# Reading a Minibinder Interface on a Bacterial Reductase, One Substitution at a Time

The target is 3-oxoacyl-ACP reductase from Actinomycetes, an enzyme family known for its role in fatty acid synthesis; the chain used may be a single domain of it. The binder is a 73-residue minibinder. Nothing here was tested in the lab: the structures and the effects on binding are all model predictions.

Target sequence: MGQRGRVVVVSGASGDIGSVCARQLAALGATVVAGYHQREERVRKLAAEVESDGGILVPVQADLSAADGPGLLVRAALDRFGRVDGLVAAAGLRTRRLAMATDAAALDKLLQVNLAGTVNLAKACLRPMMRAKYGRIVLFGSRAGTSGLPGHAAYAATKGALQPWAASLAGEVGKHGITVNVVAPGAIRAEVMDFSPEERDLVMKFIGAGRLGEPEEVASAVSFLLSPGASYVSGNTLVVDGGARF

Starting binder sequence: GEELKRQIREGINEIRAKGYLMIAVQVHEDDGDPEVEVIIHALDPKGNVQLIILVFDYDTAELLDVMEFNLSN

The two are predicted to dock like this:
Amino acid sequence: MGQRGRVVVVSGASGDIGSVCARQLAALGATVVAGYHQREERVRKLAAEVESDGGILVPVQADLSAADGPGLLVRAALDRFGRVDGLVAAAGLRTRRLAMATDAAALDKLLQVNLAGTVNLAKACLRPMMRAKYGRIVLFGSRAGTSGLPGHAAYAATKGALQPWAASLAGEVGKHGITVNVVAPGAIRAEVMDFSPEERDLVMKFIGAGRLGEPEEVASAVSFLLSPGASYVSGNTLVVDGGARF
Amino acid sequence: GEELKRQIREGINEIRAKGYLMIAVQVHEDDGDPEVEVIIHALDPKGNVQLIILVFDYDTAELLDVMEFNLSN
């Protein structure tokens, strides 16, 4: 799954999963263009870690809710490295409101970041990928986008919309050697808690794998979909949830 | 940072003190979001699966909201 000579744009690189995706791609030899909005310190730390391991990761500030944000991020990759071979669209926002309490401004913001921002990033990559006859596009969905989640109706809608959008685009661009897929993470471990022995026994009843997933396990799925060997995987949603029943 | 993590652990411990058992805990800190969300699946003392959502202010680490939904039926 080597990425040597590849340029990969990663949005949401300040996030827990996005940062691990960026690190793994850089370790595989990719030049990573790491998009962030406001959390510059997190992406600078990531860049320093990647550099210390001999990799290349370039932080680029871009607001994906702004009309020019997606194009700015992809342009930075093109101006500096002359190509874009992969996209990991991991940027997103959540809402945690009852549907009846989600006002229009909150809904518009989610649509701008999660849907329009993601779509416009993917679109900005298409012409360079078509010219190169090679591309790998991975969008971030969610289990909530498939099954829903109370308190997250608007968020779930924005994540669910990506599945048919990716399938439609995959049919349009496959002849140019471009694949388009969605990764939908399930319950992924957070560093802020330890499970008691009783709780660990309980987790085994609700998740087939008997544990929560690690961020690295989601990133490994992303790295596979970005690899040259994934050339026949397109228009798909890959759920990464360890066989969760919830 | 560290204050936010401490407040999250305190919120989880308060839930445990009510007799809940954690099944899954997810923490979401999205860039550009002034709030931090903690999504908890837990078993309550009656044996029902509960979805608990804790919302913290990113900057002050103060708990802003708690929602709970019974998923067992």

The site has three kinds of surface. One side is rich in arginine, with the target's Arg39, Arg42, Arg94 and Arg96 close to loops around Ser14, Asp16 and His37. Another is greasy, built from Val192, Met193, Leu202, Phe206 and Phe246, with the acids Glu191, Glu198 and Glu199 among them. A third patch holds Leu98, Leu149 and Pro150. The binder meets them with its first helix, its strands and an acidic loop spanning residues 29 to 35.

Each variant below was built on the reference, meaning the best design so far.

## 1. Q26E + D30E

Binder Gln26, on the first strand, packed against target Ala187. Asp30, in the acidic loop, touched Gly92 and Leu93, and bonded to Arg39 through its backbone and to the backbone of Arg94 through its side chain.

Predicted binding was about the same, so the reference stayed. Glu26 kept Ala187. Glu30 kept the Arg39 bond and both packing contacts and added Arg94, but lost its side-chain bond there. Keeping an acid at 30 probably limited the change.

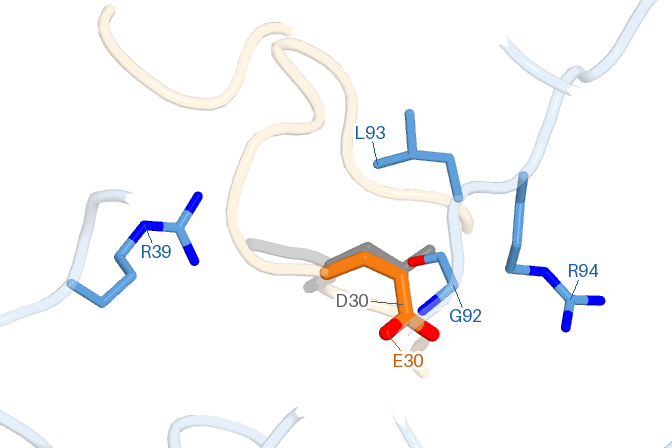
Close-up of D30E near target residues Arg39, Gly92, Leu93 and Arg94, with the old side chain gray, the new one orange and the target blue. The close-ups each come from a single predicted structure, whose polar contacts are dashed; the text counts only contacts that most of the models share.

## 2. I8M + R9L + M22Y + H41F

Ile8 and Arg9, on the binder's helix, lay against target Val192. Met22 packed on Met193, Phe195 and Glu199, and its backbone bonded to Glu199. His41 sat against Phe246.

Predicted binding was far weaker, and the reference was kept. The model found no docked arrangement it could trust, so there are no new contacts to interpret and no way to single out one of the four substitutions.

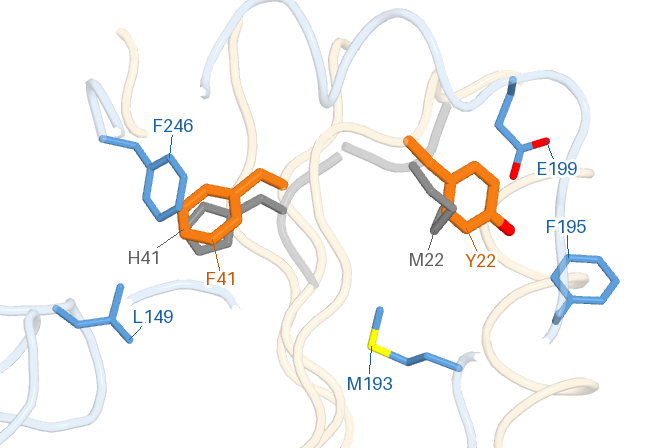
Close-up of M22Y and H41F near target residues Leu149, Met193, Phe195, Glu199 and Phe246.

## 3. Q26E + G32Y

Gln26 again faced Ala187. Gly32, in the acidic loop, only grazed target His37, Gln38 and Leu93.

Predicted binding was stronger, and this variant became the reference. Glu26 still packed on Ala187. Tyr32 settled against His37 and Val113, and its side chain bonded to the backbone of Leu64. The likely reason is that tyrosine brought an aromatic ring and a hydroxyl where glycine had no side chain.

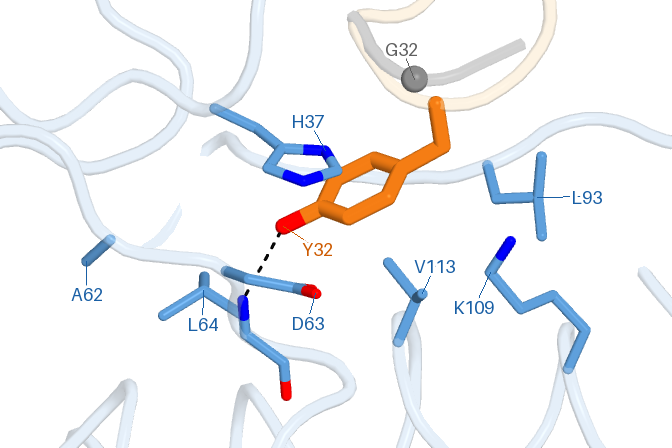
Close-up of G32Y near target residues His37, Ala62, Asp63, Leu64, Leu93, Lys109 and Val113.

## 4. I12F + R16M

Both residues are on the helix. Ile12 packed on target Met193, while Arg16 formed a salt bridge with Glu199 and a side-chain bond to the backbone of Asp194.

Predicted binding fell to far weaker, leaving the reference unchanged. Phe12 still met Met193, but Met16 held no lasting contact, and binder Lys5 lost its salt bridge with Glu191. Methionine has no charge to offer Glu199, which may explain much of the loss, though I12F came along with it.

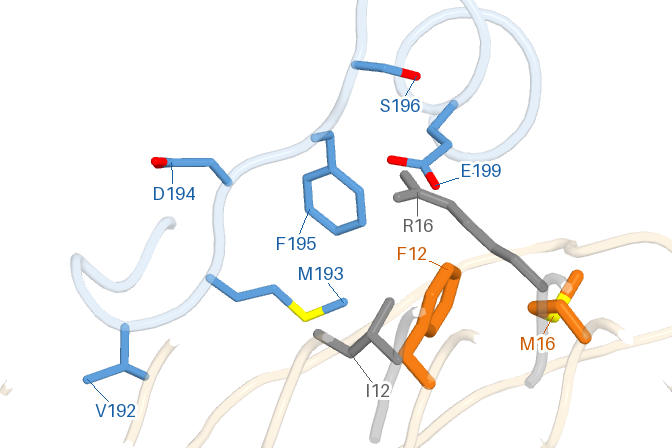
Close-up of R16M and I12F near target residues Val192, Met193, Asp194, Phe195, Ser196 and Glu199.

## 5. R16L + L51D

Arg16 made the same bonds to Glu199 and Asp194. Leu51, on the third strand, packed on target Leu149 and Pro150.

This variant was also predicted to bind far weaker, so the reference stood. With no reliable pose, the contacts cannot apportion blame. Leucine, like methionine, cannot pair with Glu199, and that is a plausible part of the problem.

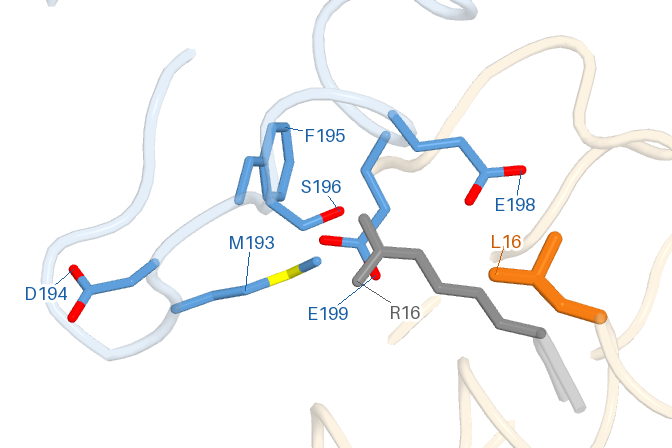
Close-up of R16L near target residues Met193, Asp194, Phe195, Ser196, Glu198 and Glu199.

## 6. E35D + V55L

Glu35, at the end of the acidic loop, had a salt bridge with target Arg96. Val55, on the third strand, packed on the same arginine.

Predicted binding was essentially unchanged, and the reference remained. Asp35 made no steady contact, Leu55 merely brushed Arg96, and binder Tyr58 let go of Arg39 and Arg42. The contacts don't explain why these losses cost so little.

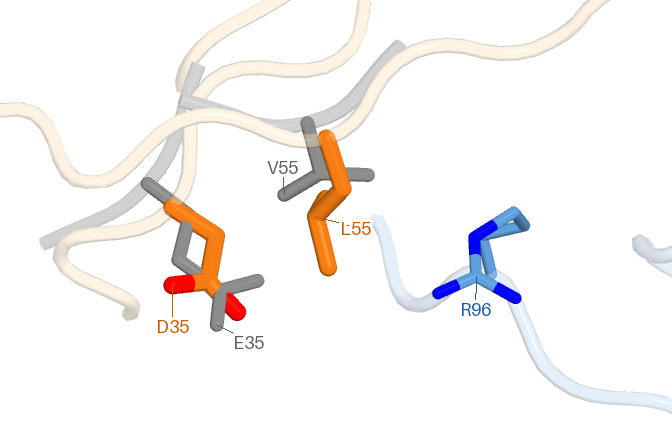
Close-up of V55L and E35D near target residue Arg96.

## 7. E29T + I39T

Glu29 formed salt bridges with target Arg39 and Arg42 but also sat near Asp16, which carries the same charge. Ile39, on the second strand, lightly touched Arg94, Leu149 and His152.

Predicted binding was stronger, and the pair was carried forward. Thr29 formed a hydrogen bond with Arg39, Thr39 still made only light contact, and binder Glu37 gained a salt bridge with Arg96. Relief from repulsion by Asp16 may have outweighed the lost salt bridges, though I39T could also have contributed.

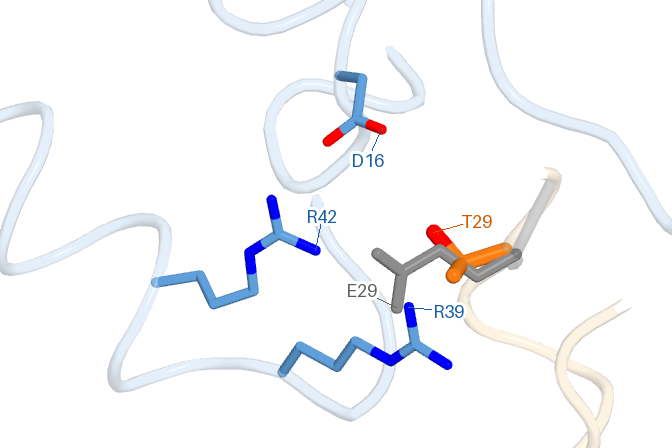
Close-up of E29T near target residues Asp16, Arg39 and Arg42.

## 8. E26Q + T39I

This pair restored two starting residues. Glu26 packed on target Ala187, and Thr39 skimmed Arg94 and Leu149.

The prediction was far weaker binding, so the reference held. Gln26 kept Ala187, Ile39 regained a light touch on His152, and binder Asp30 lost Gly92. Such small shifts do not account for so large a drop.

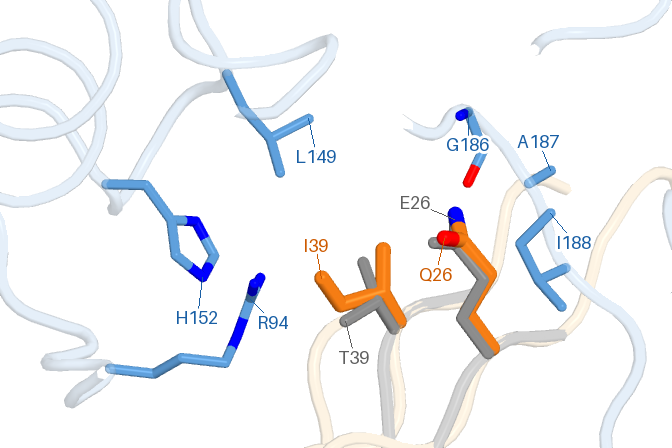
Close-up of E26Q and T39I near target residues Arg94, Leu149, His152, Gly186, Ala187 and Ile188.

## 9. I12V + E35D

Ile12 packed on target Met193, and Glu35 had its salt bridge with Arg96.

Predicted binding barely moved, and the reference stayed in place. Val12 kept Met193, while Asp35 only grazed Arg96 and binder Ile8 and Arg9 lost Val192. Both substitutions were conservative, keeping a greasy residue at 12 and an acid at 35, which may be why little changed.

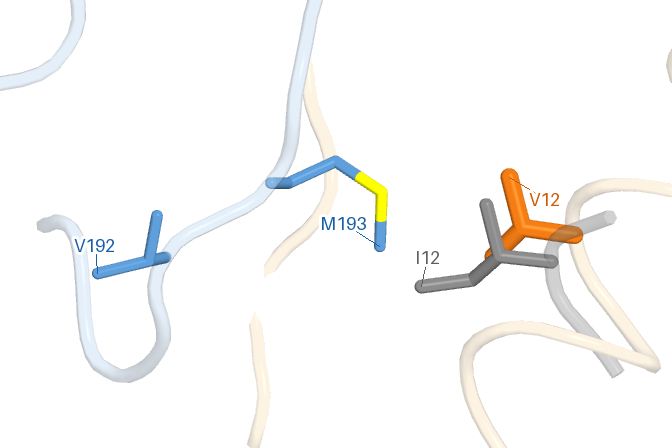
Close-up of I12V near target residues Val192 and Met193.

## 10. D30E + Y32G

Asp30 bonded to target Arg39 and Arg94 and packed on Gly92 and Leu93. Tyr32 lay against His37, Leu93 and Val113, with its side-chain bond to the backbone of Leu64.

Predicted binding was weaker, and the reference did not change. Glu30 kept its Arg39 bond and Gly92, but Gly32 only skimmed the surface. Loss of the tyrosine side chain is the likelier cause, since D30E had appeared earlier in a nearly neutral pair.

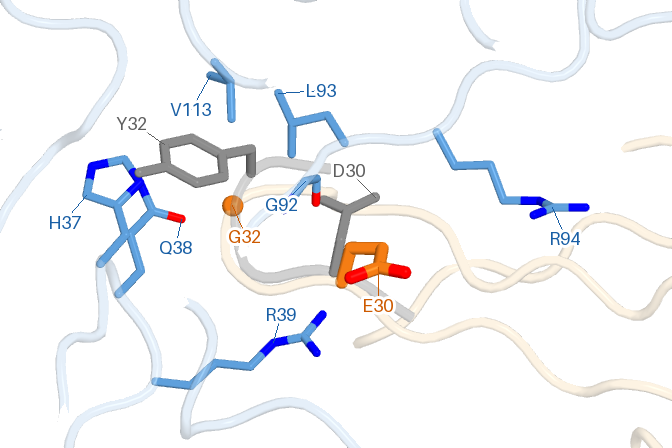
Close-up of Y32G and D30E near target residues His37, Gln38, Arg39, Gly92, Leu93, Arg94 and Val113.

## 11. L21Y + V27W + D33W + Y58D

Leu21 packed on target Glu198, Glu199 and Leu202, and Val27 on Ala190 and Val192. Asp33 touched Leu93 and had a salt bridge with Arg96. Tyr58 packed on Arg39.

Predicted binding was far weaker, so the reference was retained. Tyr21 kept all three neighbors, Trp27 exchanged Val192 for Glu191, and Asp58 formed a salt bridge with Arg39. Trp33 kept Leu93 but, being uncharged, could not pair with Arg96. That may have hurt, though four changes came at once.

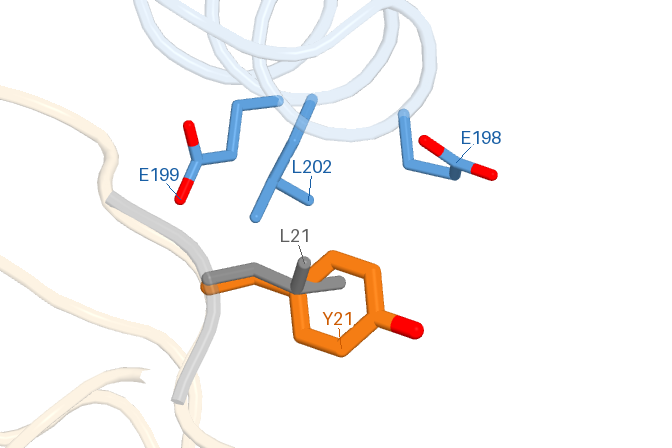
Close-up of L21Y near target residues Glu198, Glu199 and Leu202.

## 12. I12L + L21N + Y32L + F69L

Ile12 met target Met193; Leu21 met Glu198, Glu199 and Leu202; Tyr32 had its packing and its bond to Leu64. Phe69, on the last strand, packed on Leu98, Pro150 and Gly151.

The model predicted far weaker binding, and the reference survived. No credible pose emerged, so the cause stays open. One candidate is Leu32, whose side chain cannot form tyrosine's hydrogen bond.

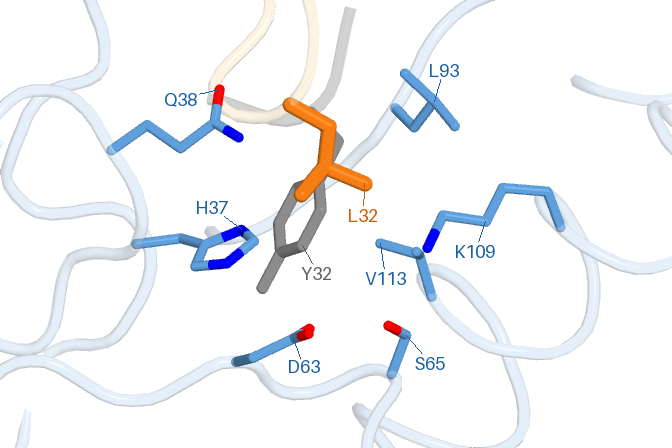
Close-up of Y32L near target residues His37, Gln38, Asp63, Ser65, Leu93, Lys109 and Val113.

## 13. M22Q + E37D + T39S + Y58M

Met22 packed on target Met193, Phe195 and Glu199. Glu37, on the second strand, had salt bridges with Arg94 and Arg96 and a bond to His152. Thr39 made light contact, and Tyr58 packed on Arg39.

Predicted binding was again far weaker, with no change of reference. The pose was too uncertain to read. Polar Gln22 beside Met193 and Phe195 is one possible fault among four.

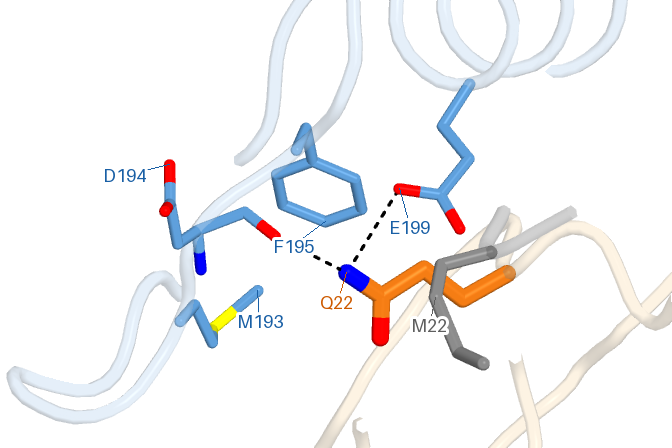
Close-up of M22Q near target residues Met193, Asp194, Phe195 and Glu199.

## 14. I23L + E37L

Ile23, on the first strand, packed on target Leu202, Phe206 and Phe246. Glu37 held Arg94, Arg96 and His152.

Far weaker binding was predicted, and the reference stayed put. Leu23 gained Val203 but lost Phe246. Leu37 still packed on Arg94, and on Thr95 and Arg96 too, but without a charge it could form no salt bridge. That loss probably mattered, though I23L is not ruled out.

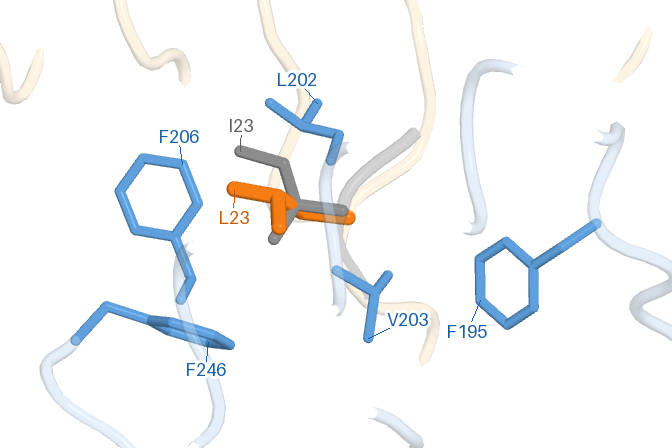
Close-up of I23L near target residues Phe195, Leu202, Val203, Phe206 and Phe246.

## 15. D30E + E35D + L43M + Q50R

Asp30 bonded to target Arg39 and Arg94, and Glu35 paired with Arg96. Leu43, on the second strand, packed on Leu202. Gln50, on the third, had no steady contact.

Predicted binding was stronger, and all four substitutions entered the reference. Glu30 gave up its bonds to Arg39 and to the Arg94 backbone but formed one with Tyr155. Asp35 kept its salt bridge, Met43 added Phe206, and Arg50 still touched nothing steadily. Glutamate's extra length may have helped it reach Tyr155, but the gain cannot be assigned to any one change.

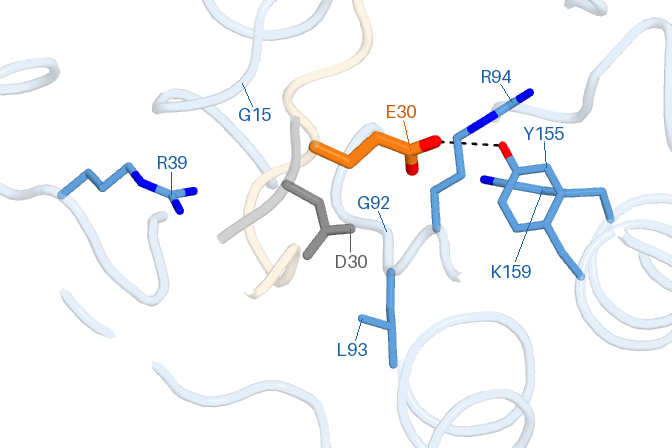
Close-up of D30E near target residues Gly15, Arg39, Gly92, Leu93, Arg94, Tyr155 and Lys159.

## The final design

The last variant was the best overall, with predicted binding far stronger than the starting design's. It carries Q26E, E29T, D30E, G32Y, E35D, I39T, L43M and Q50R.

Final binder sequence: GEELKRQIREGINEIRAKGYLMIAVEVHTEDYDPDVEVTIHAMDPKGNVRLIILVFDYDTAELLDVMEFNLSN

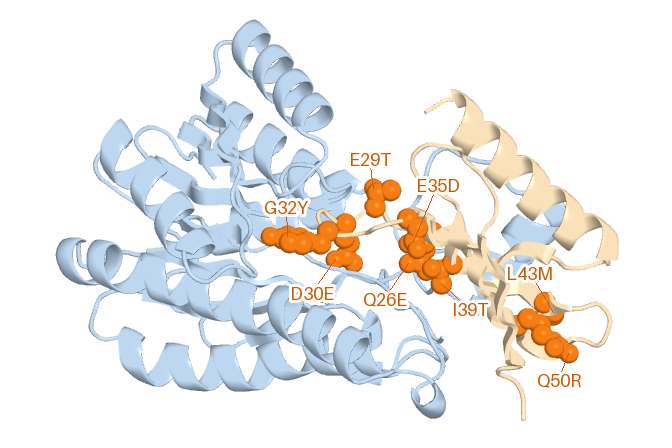
The whole final complex, with the target pale blue, the binder pale orange and the side chains that differ from the start as orange spheres.

## What this target wants from a binder

The predictions favor a tyrosine at binder position 32, where it reaches His37, Val113 and the backbone of Leu64. Glycine there did worse, and leucine appeared only in a failed group.

Facing the target's arginines, they favor acids at 30, 35 and 37. Aspartate and glutamate both seem workable at 30 and 35. At 37, glutamate is the safer choice, as both replacements fell within far weaker variants. Near Asp16, an uncharged, polar threonine at 29 looks better than glutamate.

On the helix, arginine at 16 suits Glu199; both uncharged replacements came with large losses, though never alone. Position 12 wants a greasy side chain against Met193, and valine serves about as well as isoleucine.

Positions 21, 22, 23 and 43 face the greasy surface around Met193, Leu202 and Phe206, and 51 and 69 face Pro150. Hydrophobic residues belong there, and the existing ones at 21, 22, 23, 51 and 69 are best left alone, since every variant that changed them was predicted far weaker, always with other edits present.

What to avoid, then, is removing charge opposite Glu199 or the arginines, placing an acid beside Asp16, and emptying position 32. Threonine at 39 and glutamate at 26 are worth keeping, though the contacts do not show why.